The target is a bacterial antibiotic biosynthesis monooxygenase.

Target sequence: MTESSPSSHRVYRLDKFIVPIGVREEFLAKVKSAHQLLRNQPGFIQDFLLEQPLPDETVQIATLVEWQDQQSIDNARNAVMAAHKSSGFNAQAFTERLGIKVEMGSYQPIAM

Starting minibinder sequence: SDEKIAEKIVKLAKKYFGKYLQSNRSVLEEMFEDFVEENNMTAEELLEGLQTGDEETLKKLKKHIIIFFLFMS

Here is the predicted structure of the unmutated complex.
């Protein structure tokens, strides 16, 4: 087991989505597929997929990914962009078709 | 020149949306090329919008950045 980066350099990506219930399963299938790619990237540590119900037939989905450092995120973005070009995935079309609203976040740890 | 325009776009966009744009230069250039193509504009028009702080340009660009990088980390 190798620890190459102190926990103080960790970066947490927390994204929140408002998802119509009718497309919940399709949205989650894409998220799970995307996270499989992330899990293969150097510097990936762990991920969580979380939900809570919202009014008006919607659900909030939160995706949380713990990365070793910012460089790991930069490298992962390179790799995923190449995969999207290869597969033809278009995130803009996907989110517009499903009616998804997104809030993107990046966090650093606060010492406890 | 085209390279000078691209450099100015990256620099100015980082002033507005900095932490969203921590990626290598080639990824950022691809994202900006995708943006101008999607919005039927030129790089010069994007640069002008960033230089003047055009609200419609900034709103469209912010949304595009968030969606472009979705699921990439």
């Amino acid at each position: 087991m190798t620890e190459s980066s102190p926990s103080s350099h960790r970066v947490y990506r927390l994204d929140k989505f408002i998802v119509p219930i009718g497309v919940r399963e399709e949205f989650l299938a894409k998220v799970k597929s995307a996270h499989q790619l992330l899990r293969n990237q150097p510097g990936f540590i762990q991920d969580f997929l979380l939900e809570q119900p919202l009014p008006d037939e919607t659900v909030q989905i939160a995706t949380l990914v713990e990365w070793q450092d910012q460089q790991s995120i930069d490298n992962a973005r390179n790799a995923v962009m190449a995969a999207h070009k290869s597969s033809g995935f278009n995130a803009q079309a996907f989110t517009e078709r499903l009616g998804i609203k997104v809030e993107m976040g990046s966090y650093q740890p606060i010492a406890m | 020149s085209d390279e000078k325009i691209a450099e100015k776009i990256v620099k100015l966009a980082k002033k507005y949306f900095g932490k969203y744009l921590q990626s290598n230069r080639s990824v950022l250039e691809e994202m900006f090329e995708d943006f101008v193509e999607e919005n039927n504009m030129t790089a010069e028009e994007l640069l002008e919008g960033l230089q003047t702080g055009d609200e419609e340009t900034l709103k469209k660009l912010k949304k595009h950045i968030i969606i472009f990088f979705l699921f990439m980390s």

Every structure here is computed, and every outcome rests on how a prediction model scores the interface, with no experiment to confirm either.

## Trial 1: I67M and M72D

With I67M and M72D, predicted affinity is lower than for the starting design. In the binder's fourth helix, Met67 keeps isoleucine's contacts with target Ala91 and Gln92 but loses Thr95. In the binder's tail, Asp72 hydrogen-bonds to target His84 but gives up methionine's contact with Val80. Reduced nonpolar packing at either position could be the cost.

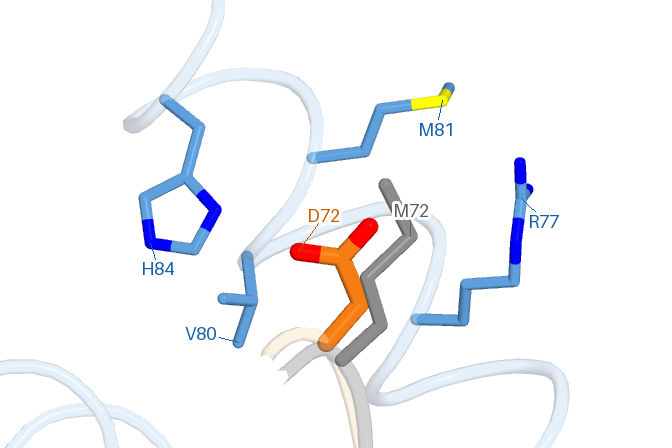
M72D beside target Arg77, Val80, Met81 and His84, with the old side chain gray, the new one orange and target residues blue. Here and below, any dashes link polar atoms that lie close in one sampled model; the text goes by what most predictions agree on, which may be fewer bonds.

## Trial 2: F71M

F71M sends computed binding sharply down from the starting design. Phe71, in the binder's fourth helix, sits in a largely aromatic pocket that includes target Phe17, Phe27, Phe89 and Phe94. With methionine, the model cannot place the binder reliably. A flexible chain probably fills this pocket less well than a broad, flat ring.

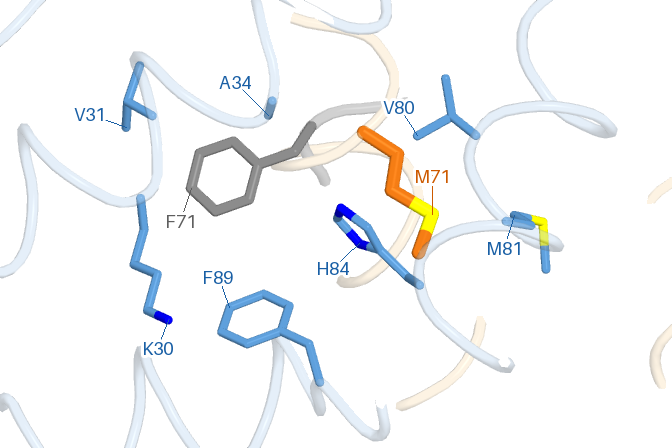
F71M with target Lys30, Val31, Ala34 and Phe89.

## Trial 3: S23W

The replacement S23W makes the starting design far less likely to bind, by the model. Ser23, in the loop after the binder's first helix, hydrogen-bonds to target Arg77. Tryptophan may be too bulky here, though the variant's structure is too uncertain to show a clash.

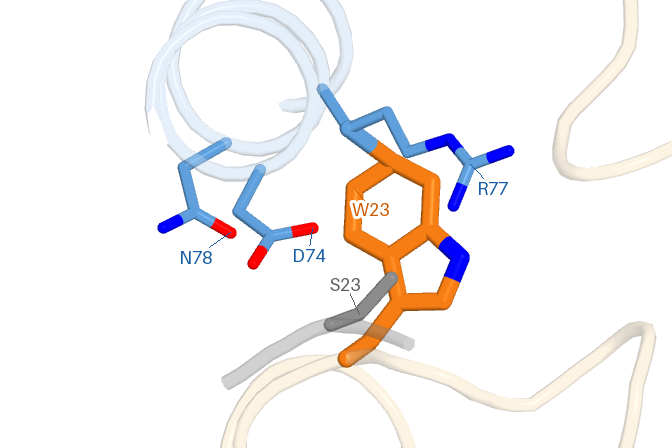
S23W near target Asp74, Arg77 and Asn78.

## Trial 4: I67V and L70E

Pairing I67V with L70E gives a design far inferior to the start by the score. In the binder's fourth helix, Ile67 rests against target Ala91, Gln92 and Thr95, and Leu70 against target Phe17, Ala91 and Val102. The variant yields no dependable complex. Burying a charge on that greasy surface is a plausible cause, but the shorter valine may contribute.

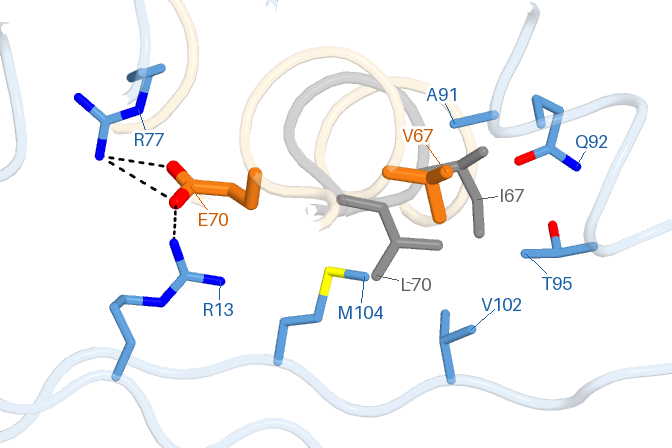
L70E and I67V with target Ala91, Gln92, Thr95 and Val102.

## Trial 5: E38N and L70A

With E38N and L70A, computed binding goes up greatly, making this the best design so far. Binder Ala70 keeps only target Phe17 among leucine's partners. Position 38, in the binder's second helix, grazes the target before and after. Elsewhere, binder His64 gains packing and a backbone hydrogen bond with target Gln92, and binder Ile66 reaches target Glu103, while some other contacts lapse.

A small, uncharged residue at 70 may let the fourth helix settle better, although the effects of the two replacements cannot be separated. Both carry forward.

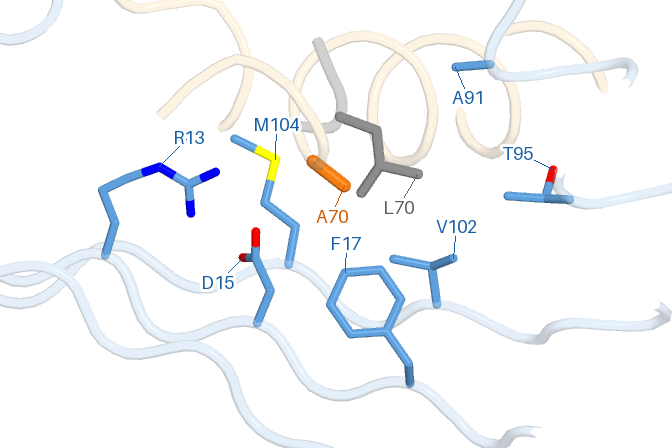
L70A among target Arg13, Asp15, Phe17, Ala91 and Val102.

## Trial 6: E30N and I66N

Adding E30N and I66N leaves predicted affinity about the same, and neither is kept. In the binder's second helix, Asn30 trades glutamate's salt bridge with target Lys85 for a hydrogen bond. Binder Ile66 lies along the target strand from Val102 to Met104, whereas Asn66 touches Val102 and hydrogen-bonds to the Met104 backbone. New polar contacts may offset what is lost.

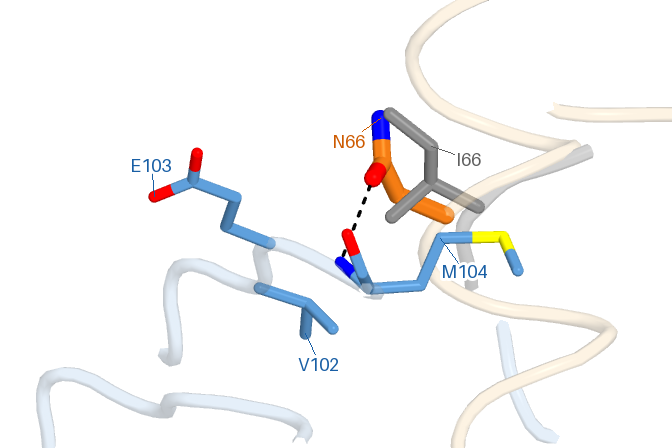
I66N against target Val102, Glu103 and Met104.

## Trial 7: S73V

By the score, S73V is about level with the best design so far. The binder's terminal Ser73 hydrogen-bonds to target Arg13 and Arg77. Valine holds both through backbone hydrogen bonds and adds packing against target Trp67, Ile73 and Ala76. It looks like an even exchange, and serine stays.

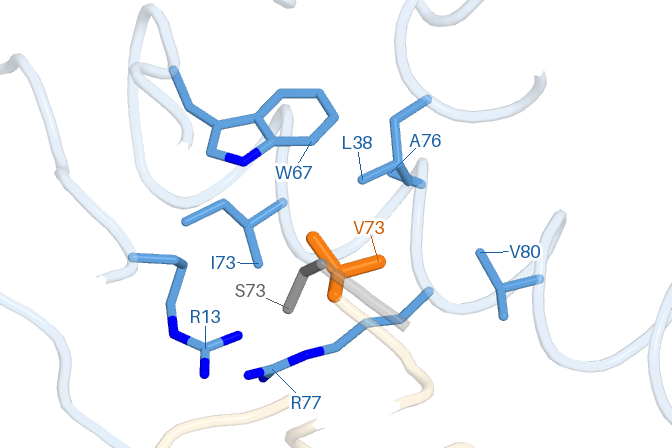
S73V with target Arg13, Trp67, Ile73, Ala76 and Arg77.

## Trial 8: V27A and F71N

Together, V27A and F71N make predicted affinity much lower. Val27, in the binder's second helix, normally meets target Arg77, Asn78 and Met81, while binder Phe71 fills the aromatic pocket. The model finds no convincing arrangement for the variant. Small, polar asparagine seems ill suited to that pocket, though trimming position 27 could also hurt.

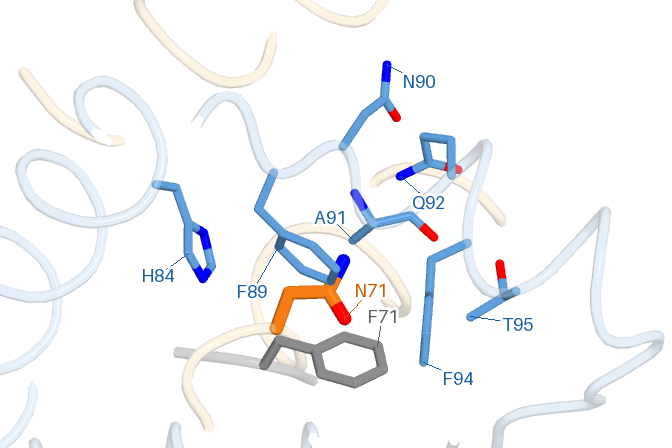
F71N, laid onto the earlier design's pose, near target Phe89, Ala91, Phe94 and Thr95.

## Trial 9: V27I

V27I makes the design more likely to bind, by the model, and joins E38N and L70A in the best design so far. Binder Ile27 keeps valine's contacts with target Asn78 and Met81 and touches Asp74 in place of Arg77. Nearby, binder Ser23 gains hydrogen bonds to target Asp74 and Arg77, and binder Asn24 gains a backbone hydrogen bond to the same aspartate. One extra carbon may seat this loop better against the target helix.

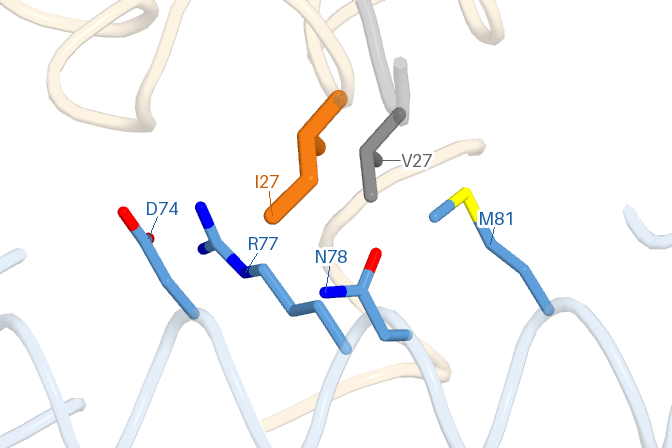
V27I beside target Asp74, Arg77, Asn78 and Met81.

## Trial 10: F71W and M72Q

After F71W and M72Q, computed binding holds roughly steady, so neither is adopted. Binder Trp71 occupies much the same pocket as phenylalanine, losing target Phe17 but reaching Lys30 and Val31 and hydrogen-bonding to Thr95. Binder Gln72 keeps target Arg77 and Val80 while losing Met81 and His84. The pocket appears to accept a larger aromatic ring, although a gain at one position could mask a loss at the other.

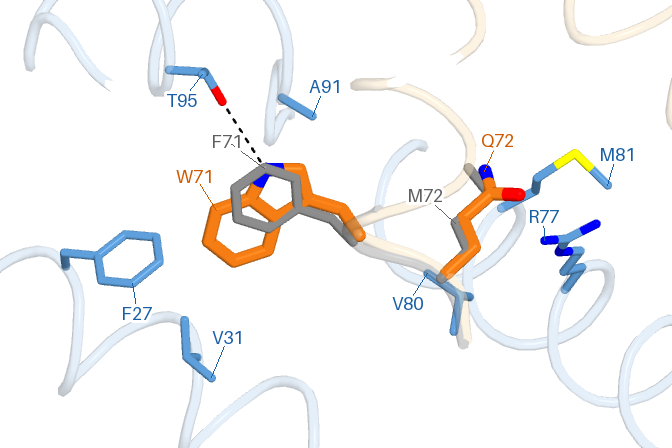
F71W and M72Q with target Phe27, Val31, Arg77, Val80 and Thr95.

## Trial 11: Y20W

Y20W is inferior by the score to the best design so far. At this spot in the binder's first helix, either ring leans on target Met104. Binder Asn24 loses its backbone hydrogen bond to target Asp74, so the larger ring may nudge the neighboring loop.

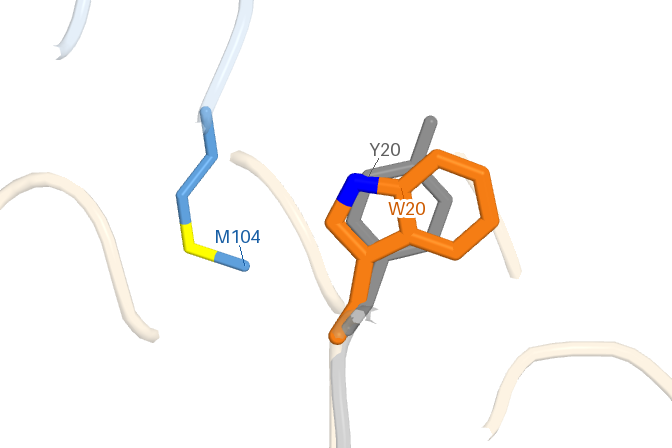
Y20W next to target Met104.

## Trial 12: I66M

With I66M, the design is about as likely to bind as before, by the model, and isoleucine stays. Both side chains cover target Val102, Glu103 and Met104, though binder Phe71 loses touch with target Phe89. This strand seems undemanding about the shape lying against it.

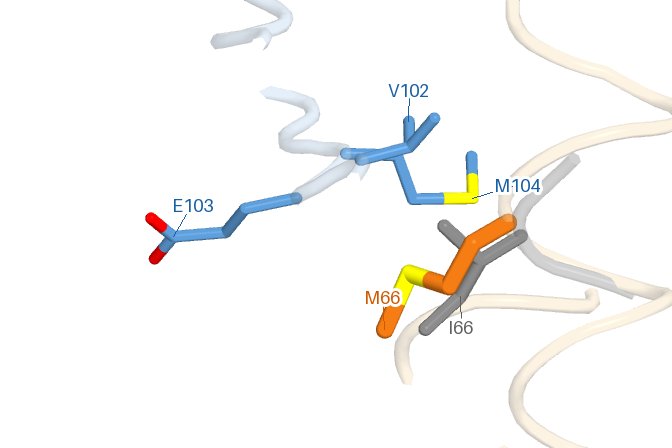
I66M along target Val102, Glu103 and Met104.

## Trial 13: F71A and M72R

F71A combined with M72R takes computed binding far down. The replacements remove the binder's ring from the aromatic pocket and put a charge where binder Met72 meets target Arg77, Val80, Met81 and His84. No trustworthy complex emerges. An emptied pocket would fit the other losses at 71, and repulsion from target Arg77 may add to it.

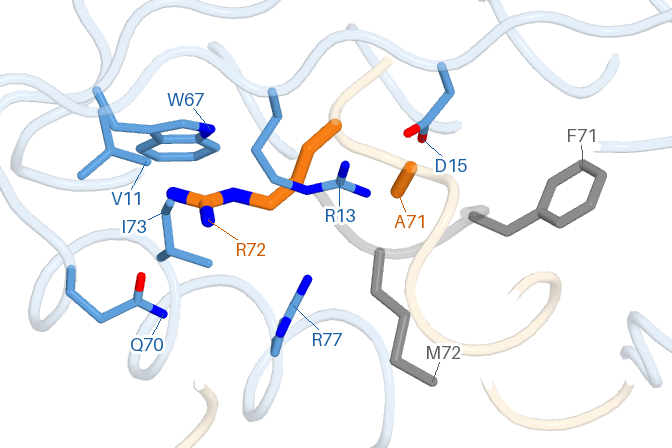
F71A and M72R, laid onto the earlier design's pose, with target Arg13, Trp67, Ile73 and Arg77.

## Trial 14: I27Q and M72F

For I27Q with M72F, predicted affinity is far lower. Binder Gln27 hydrogen-bonds to target Asn78 and the Asp74 backbone, residues that isoleucine rests against, but binder Ser23 and Asn24 each lose a hydrogen bond to that aspartate. Binder Phe72 keeps all of methionine's partners. A loosened loop may matter, but the contacts do not fully explain so large a drop.

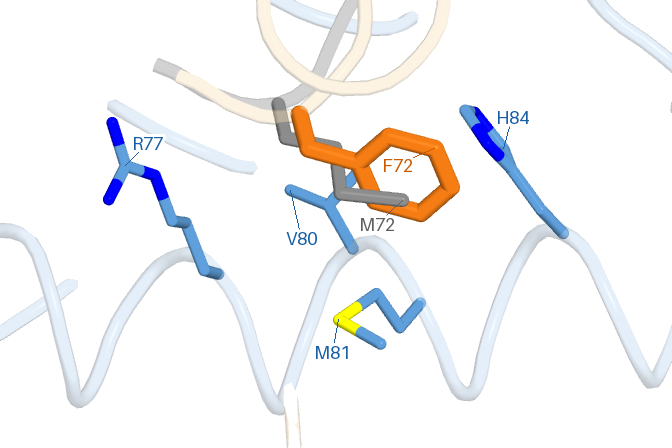
M72F among target Arg77, Val80, Met81 and His84.

## Trial 15: S23G

S23G leaves the design less likely to bind, by the model. Lacking serine's hydroxyl, binder Gly23 only brushes target Asp74 and Arg77. Neighboring loop residues find other hydrogen bonds, apparently without making up the loss. Taken with S23W, this suggests the position needs a compact side chain that can hydrogen-bond.

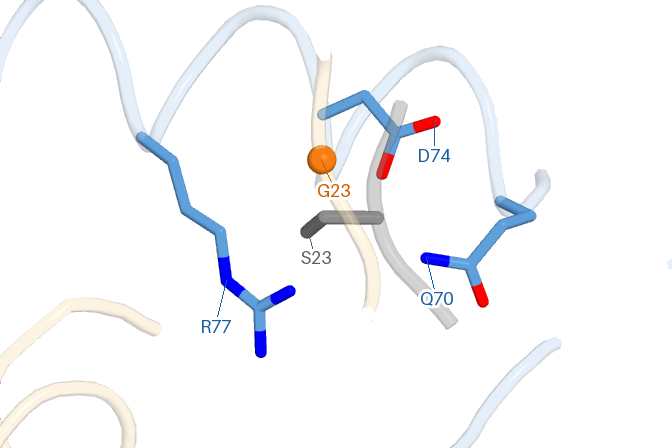
S23G near target Gln70, Asp74 and Arg77.

## Trial 16: I27W and H64L

The variant carrying I27W and H64L is greatly inferior by the score. Binder Trp27 keeps target Met81 and hydrogen-bonds to Asn78 but loses Asp74, and the adjoining binder loop sheds bonds to target Asp74 and Arg77. In the binder's fourth helix, Leu64 still touches target Gln92, without the backbone hydrogen bond seen with histidine. Either bulk at 27 or that missing bond could be responsible.

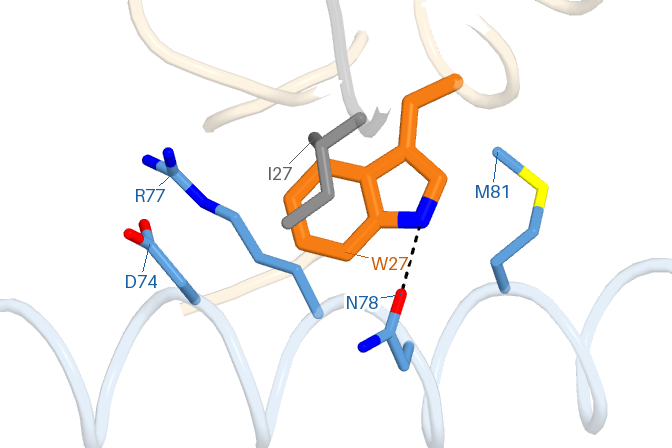
I27W beside target Asp74, Arg77, Asn78 and Met81.

## Trial 17: N24K

With N24K, predicted affinity is essentially unchanged, and asparagine stays. In the binder's loop, Lys24 loses the side-chain hydrogen bond to target Asp74 but retains the backbone one, suggesting that the side-chain bond is dispensable.

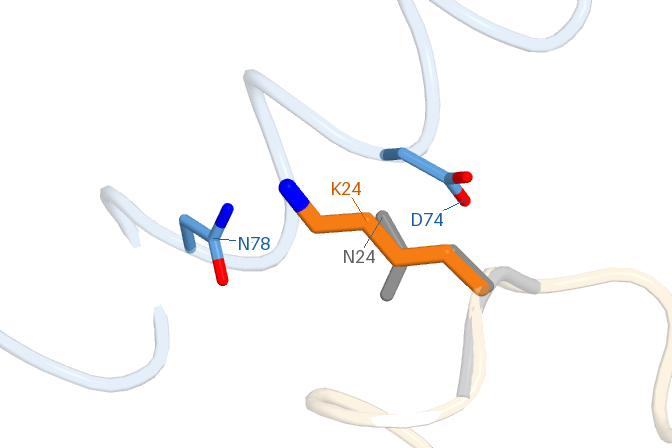
N24K with target Asp74 and Asn78.

## What this target wants

The best design overall carries V27I, E38N and L70A, and its predicted affinity is far higher than the starting design's, with a confidently modelled interface.

Final sequence: SDEKIAEKIVKLAKKYFGKYLQSNRSILEEMFEDFVENNNMTAEELLEGLQTGDEETLKKLKKHIIIFFAFMS

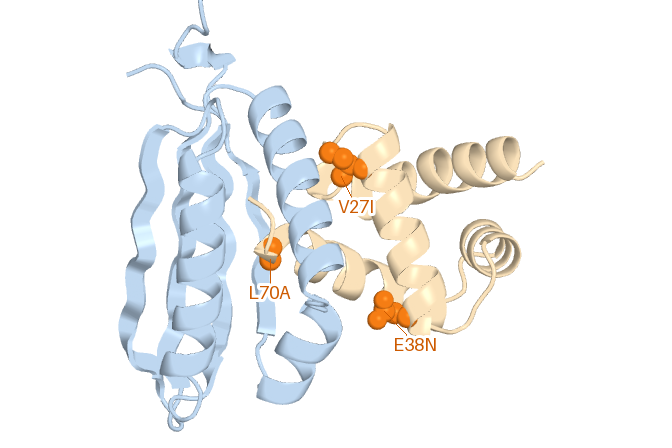
The whole final complex, with the target pale blue, the binder pale orange and the side chains changed by V27I, E38N and L70A as orange spheres.

The predictions favor an aromatic anchor at binder position 71, seated in the target's phenylalanine-rich pocket. Phenylalanine serves, tryptophan is tolerated alongside M72Q, and every variant without a ring there fares far worse. Next door, they favor alanine at 70, tested only together with Asn38, while a negative charge at 70 looks risky.

Along the target helix from Asp74 to Met81, the model prefers a medium, branched, nonpolar isoleucine at binder position 27 and a small, hydrogen-bonding serine at 23. Methionine remains the safest choice at binder position 72, although its alternatives all come in paired replacements. Binder positions 24, 66 and 73 are more forgiving.

The predictions argue against losing the ring at 71, removing the hydroxyl at 23 and placing tryptophan at 20 or 23. With less certainty, they also disfavor a polar or very bulky side chain at 27.